# Substitutions in a nanobody against Veillonella TdcF

The surface covered by the nanobody in this study lay on TdcF, a reactive intermediate deaminase from Veillonella. It took in a loop near the start of the target chain, a helix and the turn after it, and another loop farther along.

The target sequence, which may be one domain of the protein, was: MNLKKSVIPHYSSFLRVKGGETIYISGQLPIDTETKKPVSKETKDQVRLALKKMEDIIKTQGGDRYHIVKTVAYTDDISNWEDINEVYNEFFGEHKPTRTIVAVKEIHFGVKVEIEGIAVI

The starting nanobody, a VHH of 119 residues, was: QVQLVESGGGLVQPGGSLRLSCAASGSISRIPVMGWYRQAPGEQRESVASMSRDGSTDYADSVKGRFTISRDNAKNTVALQMNSLKPEDTAVYYCHAVSQEKGEITFYWGQGTQVTVSS

Predicted starting complex, target first:
């Protein structure tokens, strides 16, 4: 193992969820609501906002980030994988939703990432 | 079976303090996150504060600087010190725990304890 910046994937292979209400969350785009432009050119900043927006939605429903059980991250370049993973570790800590990260041809507004998810409360 | 038991609620004047406590009873081997939610009459339940096993915390904006969450990982207990209480803090406060083991996630909720801030 490389002793420097070792990248450990931040996800669970599966999660069995007992009970609760299922909340399906549309893809969150890291755009500034007023300007309709990307919040930053930096991948990590975009991931932080996308995840924050997802949590903000869940908070209107009486939950928080720890109720997110699945996410799918769409990215414009798979080379963003490590930055996305790092922000997941920062954002979720010990909580590990199931996850897919996949590259797509392009994302609306030219952003680097869009994240959809499922929460259970 | 696992139960979360809250204590420490009550009636207090604006500007006062209360300390809520919550203990998890039963067999829970791993609790990544414990925290507090609240629900005022006619409103949806909202997150107040949460704490991961590693000590990371998250607070609602409305309580930052006034509330402090603490956790004893060995005893699976969590406490919420509530200072500078306002009438807007009036709600039923629920202890919450997220248990995750062997690919199973379970959400536990306490029965709630009433906090009333009124002159």

Positions were numbered sequentially along each chain, without an antibody numbering scheme. All structures and binding effects were computed, and however reasonable they look, none was measured. Each candidate was made from the template, meaning the best design so far, and compared with it.

## CDR3 and the target's loops

The first candidate carried I105E in CDR3, and its predicted affinity was lower. Neither it nor the starting design could be placed reliably on the target, so no contacts explained the cost of exchanging a hydrophobic side chain for an acid. The starting design remained the template.

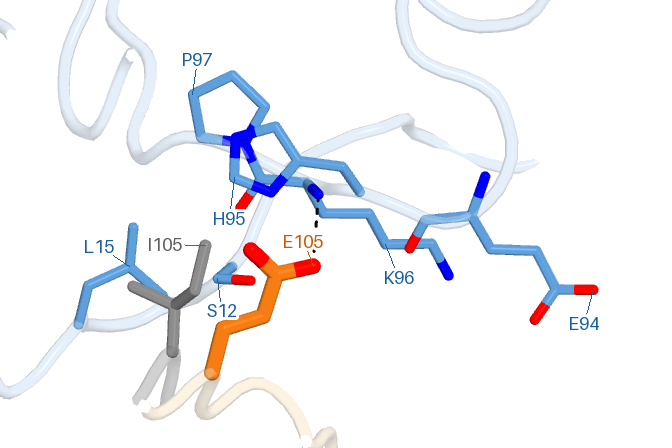
I105E near target L15, H95 and K96, with the old binder laid onto the new pose, the old side chain gray, the new one orange and target residues blue. Here and below, any dashes link polar atoms that lie close in one sampled model; some don't hold up in repeat predictions, and the text doesn't count them.

G103N and F107H, made together in CDR3, gave higher predicted affinity. The model now settled on a binding position. N103 lay against target F14, hydrogen-bonded to its backbone and made a backbone-to-backbone hydrogen bond with target R16. H107 rested on target Y66 and H67 and hydrogen-bonded to the backbone of Y66. Both new side chains offered polar groups that their predecessors lacked, though this candidate could not divide the credit between them. It became the template.

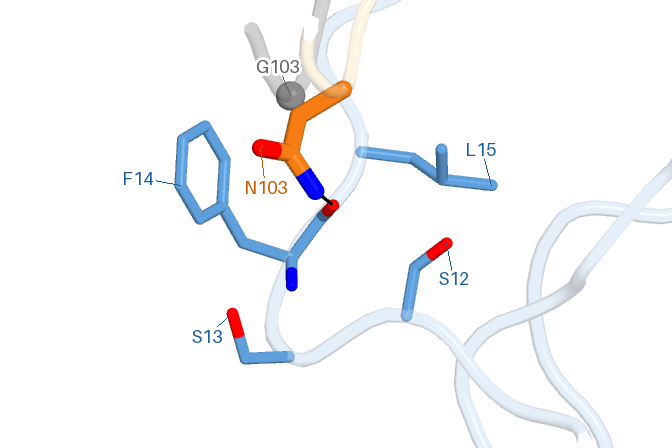
G103N beside target S12, S13, F14 and L15.

With H107Y, predicted affinity was lower. Tyrosine kept the contact with target H67 and reached V17 and V120, but gave up the packing and backbone hydrogen bond at Y66. New contacts from binder Y37 to target G62 and from binder H96 to target H67 did not compensate. Histidine's smaller ring probably placed a hydrogen-bonding group where tyrosine could not, and H107 was kept.

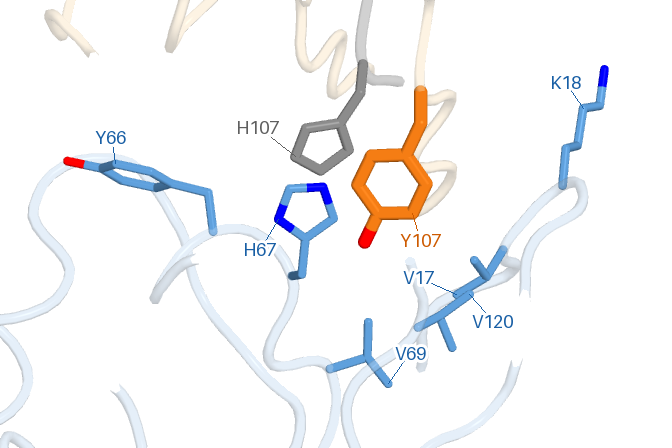
H107Y among target V17, Y66, H67 and V120.

Q100P, also in CDR3, left predicted affinity essentially unchanged. Glutamine had only grazed target E94, H95 and K96. Proline rested against E94, and binder I105 gained contact with target Y66. The glutamine apparently contributed little that could be lost, and the template stayed as it was.

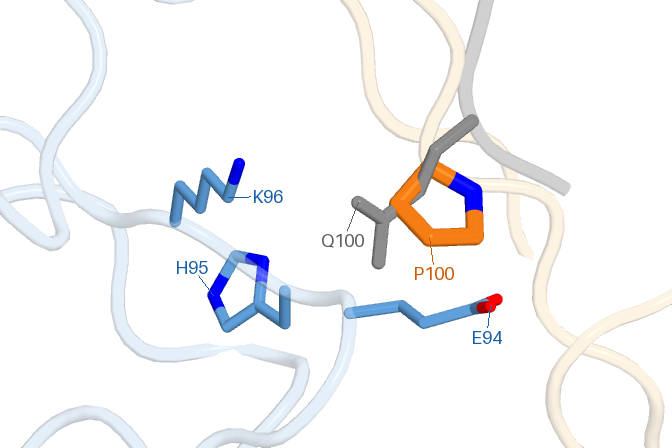
Q100P beside target E94, H95 and K96.

## CDR1, CDR2 and the middle of CDR3

The CDR1 substitution V33L made predicted affinity much lower. Valine had sat against the ring of target Y66, whereas the leucine candidate had no dependable binding position. Leucine is just as hydrophobic but longer and branched farther out, so the likely problem was shape. Valine stayed.

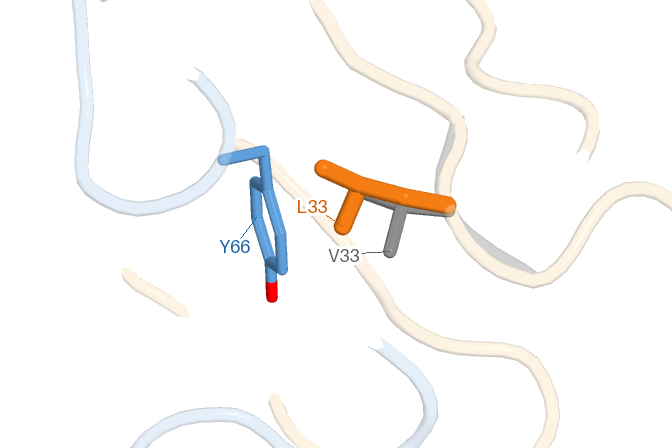
V33L beside target Y66, with the variant laid onto the earlier design's pose.

Predicted affinity was lower for N103A in CDR3. Alanine still touched target F14 and preserved the backbone pairing with R16, and binder I105 gained contact with target L15. Missing was the hydrogen bond to the F14 backbone, which a methyl group cannot make. This suggested that the amide of N103 mattered, and it was retained.

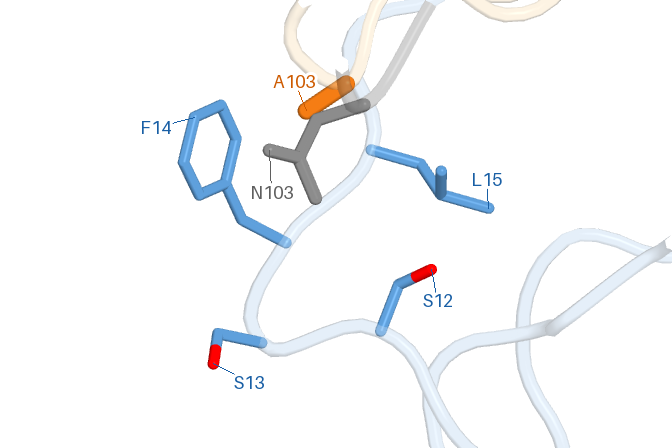
N103A next to target S12, S13, F14 and L15.

The next candidate combined P32R in CDR1 with D58W in CDR2, and its predicted affinity was far lower. In the template, P32 had rested on target E94, while D58 had formed salt bridges with target K59 and R65 despite the like charge of E55 nearby. The candidate could not be positioned with any certainty. Either substitution might have been responsible, and neither was kept.

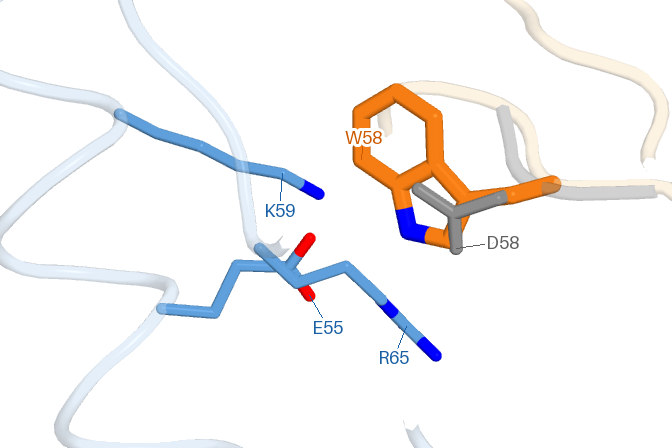
D58W near target E55, K59 and R65, with the variant laid onto the earlier design's pose.

E104Y in CDR3 led to lower predicted affinity. Glutamate had lain along target R16 and K18, forming a salt bridge with K18. Tyrosine lay on F14 and R16 instead, and the nanobody shifted. Binder Y37 and S47 gained contacts with target G62, as did binder S52 with target Y66. However, binder P32 left target E94, and the hydrogen bonds from binder Y37 and H107 to target D64 and Y66 disappeared. The charge pair may have helped hold the whole arrangement, and E104 stayed.

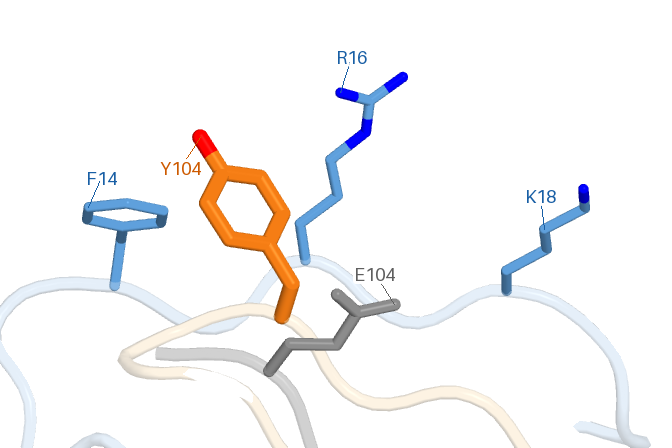
E104Y beside target F14, R16 and K18.

For N103P, predicted affinity was much lower. The template's contacts with target F14 and R16 gave way to an uncertain placement. Proline lacks both a side-chain amide and a backbone NH, and it restricts the shape of a loop. It probably disturbed the backbone pairing that alanine had preserved, and it was not adopted.

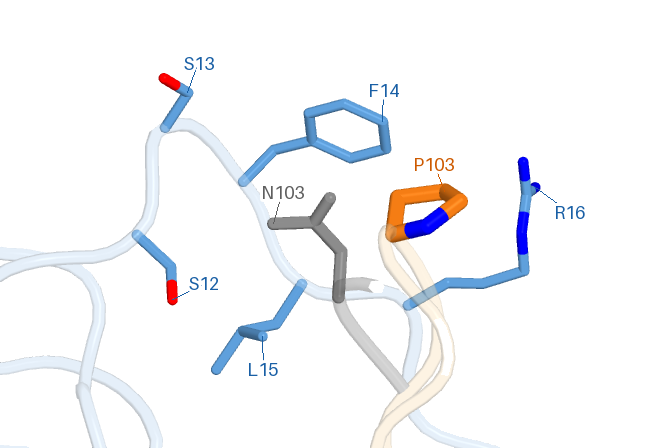
N103P alongside target residues S12 to R16.

D58Y, tried alone in CDR2, also gave far lower predicted affinity. Aspartate had paired with target K59 and R65, while with tyrosine no credible binding position emerged. The charge attraction was presumably worth more than any relief from the nearby target E55, and the ring's bulk may have added to the cost. The template kept D58.

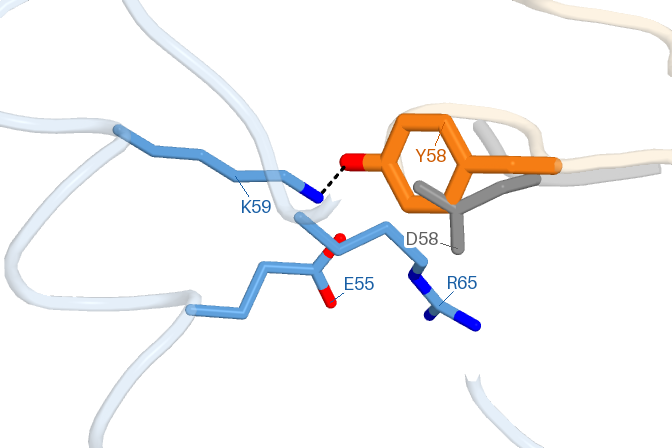
D58Y near target E55, K59 and R65.

Q100D made no appreciable difference to predicted affinity. Where glutamine had brushed the target's E94–K96 loop, aspartate made no lasting contact. Elsewhere, binder Y37 gained packing against target D64, and binder D58 lost its salt bridge with target K59. A negative charge on this short side chain brought no evident benefit, so the template was unchanged.

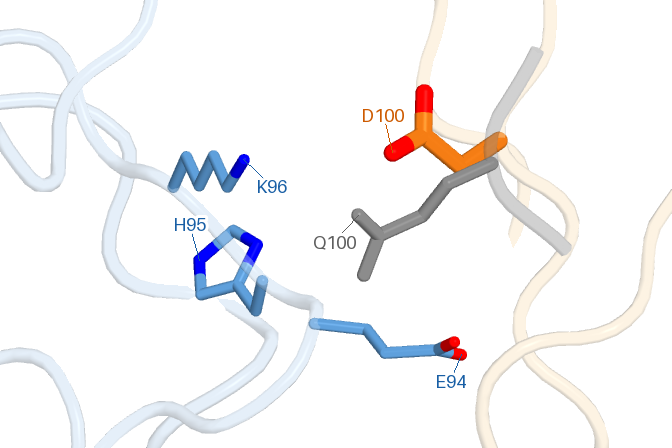
Q100D beside target E94, H95 and K96.

Pairing R30Y in CDR1 with D58Y produced lower predicted affinity. These substitutions removed the charges behind the salt bridges from R30 to target E94 and from D58 to target K59 and R65, and the binding position became uncertain. Since D58Y had been damaging by itself, the result did not show that R30 was needed. Neither substitution was carried forward.

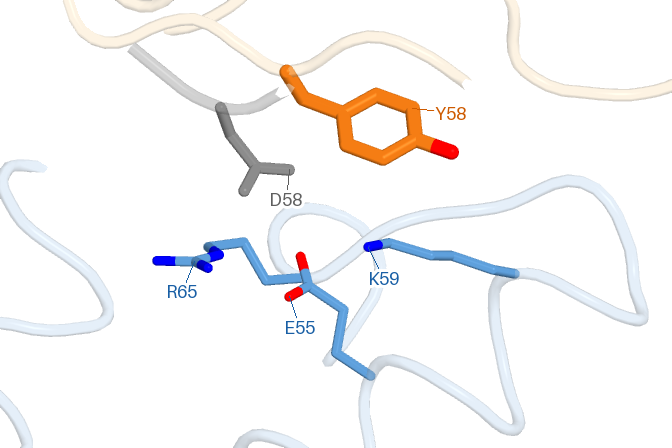
D58Y, from the candidate that also carried R30Y, near target E55, K59 and R65.

## CDR3 from position 100 to 105

I105R left predicted affinity far lower than the template's. Isoleucine had nestled against target V17, whereas the arginine candidate found no reliable placement. Charges of both signs had now fared poorly at this position, although in different templates. A hydrophobic side chain seemed to suit it better, and I105 remained.

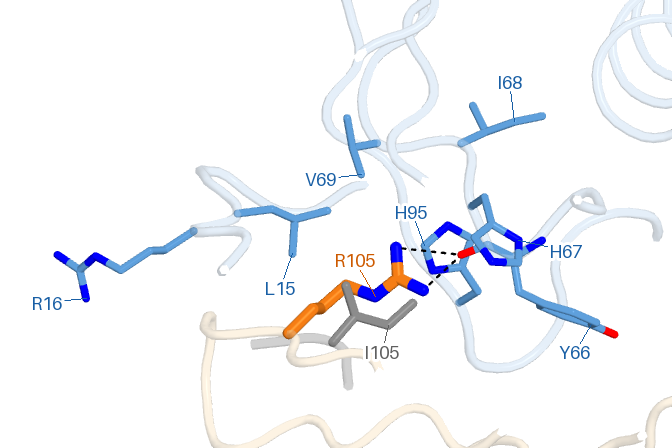
I105R among target L15, R16, Y66, H67 and H95.

Predicted affinity was lower with E104D as well. Glutamate had stretched along target R16 and K18 to its salt bridge with K18, but the aspartate candidate could not be placed with confidence. The charge was the same and the side chain one carbon shorter, which suggested that reach mattered too. Glutamate was kept.

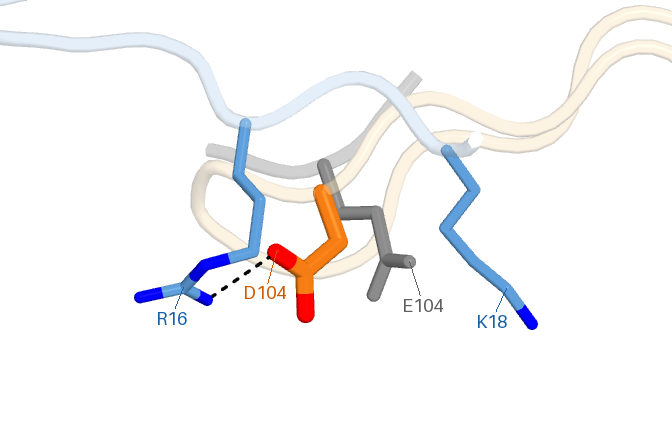
E104D beside target R16 and K18.

The candidate with Q100E had much higher predicted affinity. In place of glutamine's glancing contacts, glutamate fitted against target L15 and H95 and hydrogen-bonded to H95 and the backbone of K96. Binder Q44 also gained contact with target G62, and binder R53 formed a salt bridge with target E94. Glutamine had offered the length without the charge, and aspartate the charge without the length, so the site appeared to need both. This candidate became the template.

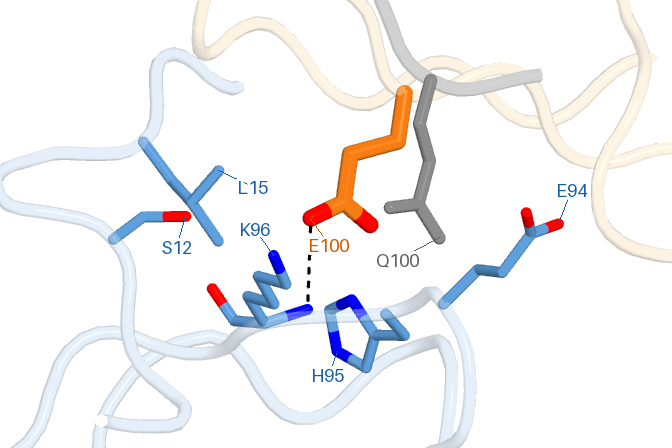
Q100E among target L15, E94, H95 and K96.

N103G restored the starting residue, and predicted affinity was lower. Glycine kept the backbone pairing with target R16 but lost both the packing and the hydrogen bond at F14. Binder E104 also stopped lying against R16. Gains between binder D58 and target R65, and between binder I105 and target V17, were not enough. This isolated a contribution from N103, probably through its hold on F14, and asparagine stayed.

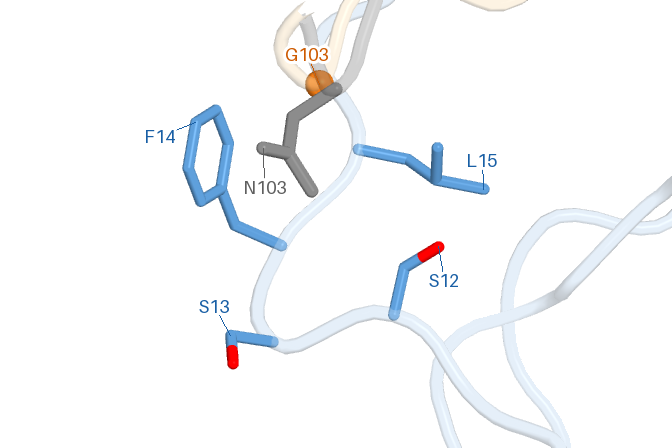
N103G next to target S12, S13, F14 and L15.

## CDR1 and CDR2 near target E94

With R30G in CDR1, predicted affinity was higher. Arginine had formed a salt bridge with target E94, and glycine made no persistent contact, so the contacts did not explain the gain. One possibility was that the bridge was dispensable with binder R53 also engaging E94, while glycine let the loop relax. R30G was carried into the new template.

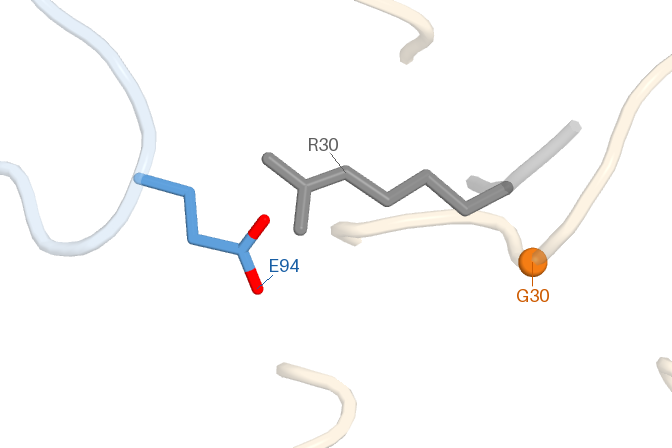
R30G near target E94.

R53Y in CDR2 resulted in lower predicted affinity. Arginine had lain against target E94 and paired with its charge, whereas tyrosine held no stable contact with the target. With R30 gone, this salt bridge may have been hard to spare, and R53 was retained.

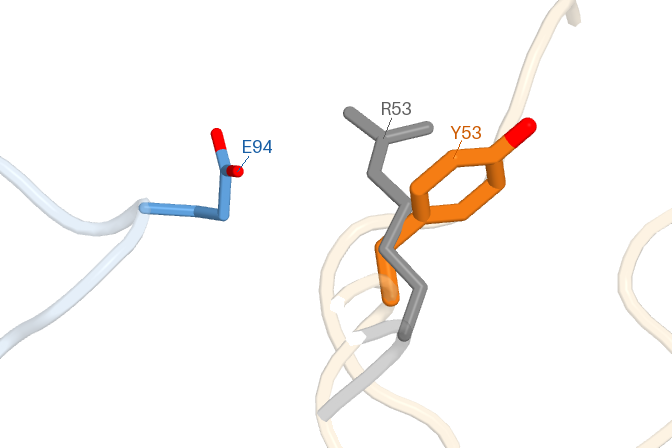
R53Y near target E94.

Predicted affinity was also lower for R53N. Asparagine hydrogen-bonded to target E94 but lacked arginine's packing and salt bridge. Binder I105 gained contact with target V17, while binder D58 lost its bridge to target K59. A short, neutral partner seemed a poor substitute for a long, positive one, and the template stood.

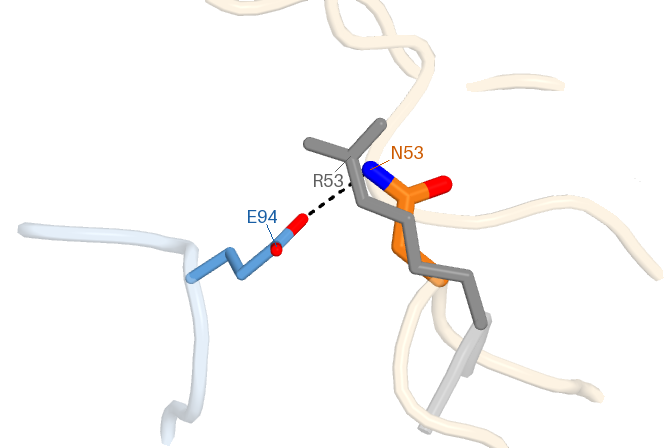
R53N beside target E94.

## The interface as a whole

The best design carried R30G, Q100E, N103 from G103N, and H107 from F107H. Its predicted affinity was far higher than that of the starting nanobody, and its interface was modelled with confidence.

Its sequence was: QVQLVESGGGLVQPGGSLRLSCAASGSISGIPVMGWYRQAPGEQRESVASMSRDGSTDYADSVKGRFTISRDNAKNTVALQMNSLKPEDTAVYYCHAVSEEKNEITHYWGQGTQVTVSS

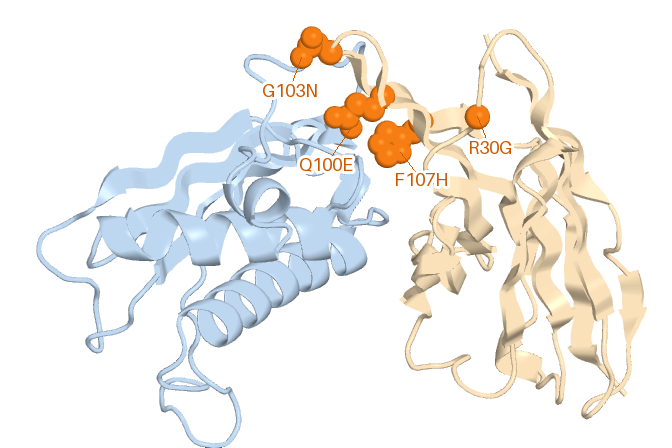
The final complex, with the target pale blue, the binder pale orange and the side chains that differ from the start as orange spheres.

The predictions favored a binder that gripped the target's loops through CDR3. At position 100 they favored glutamate, long enough to hydrogen-bond with target H95 and the K96 backbone. Position 103 called for asparagine against target F14, with its backbone free to pair with R16, and position 104 for glutamate reaching target K18. Hydrophobic isoleucine suited position 105, where it finally rested on target L15 and H95 and also paired with the R16 backbone. Histidine at 107 supplied both packing and hydrogen bonds to target Y66 and H67.

Around that core, the predictions favored a compact valine at 33 against target Y66, arginine at 53 for target E94, aspartate at 58 for target K59, and glycine over arginine at 30. Binder P32 and V98 touched target E94 and Y66, and framework residues Y37, Q44 and R45 covered target Q61 to D64, but none of these binder positions was varied alone.

The substitutions to avoid, by these predictions, were a longer side chain at 33, aromatic rings in place of the charges at 53, 58 and 104, a neutral amide at 53, a shortened acid at 104, a charge at 105, tyrosine at 107, and glycine, alanine or especially proline at 103.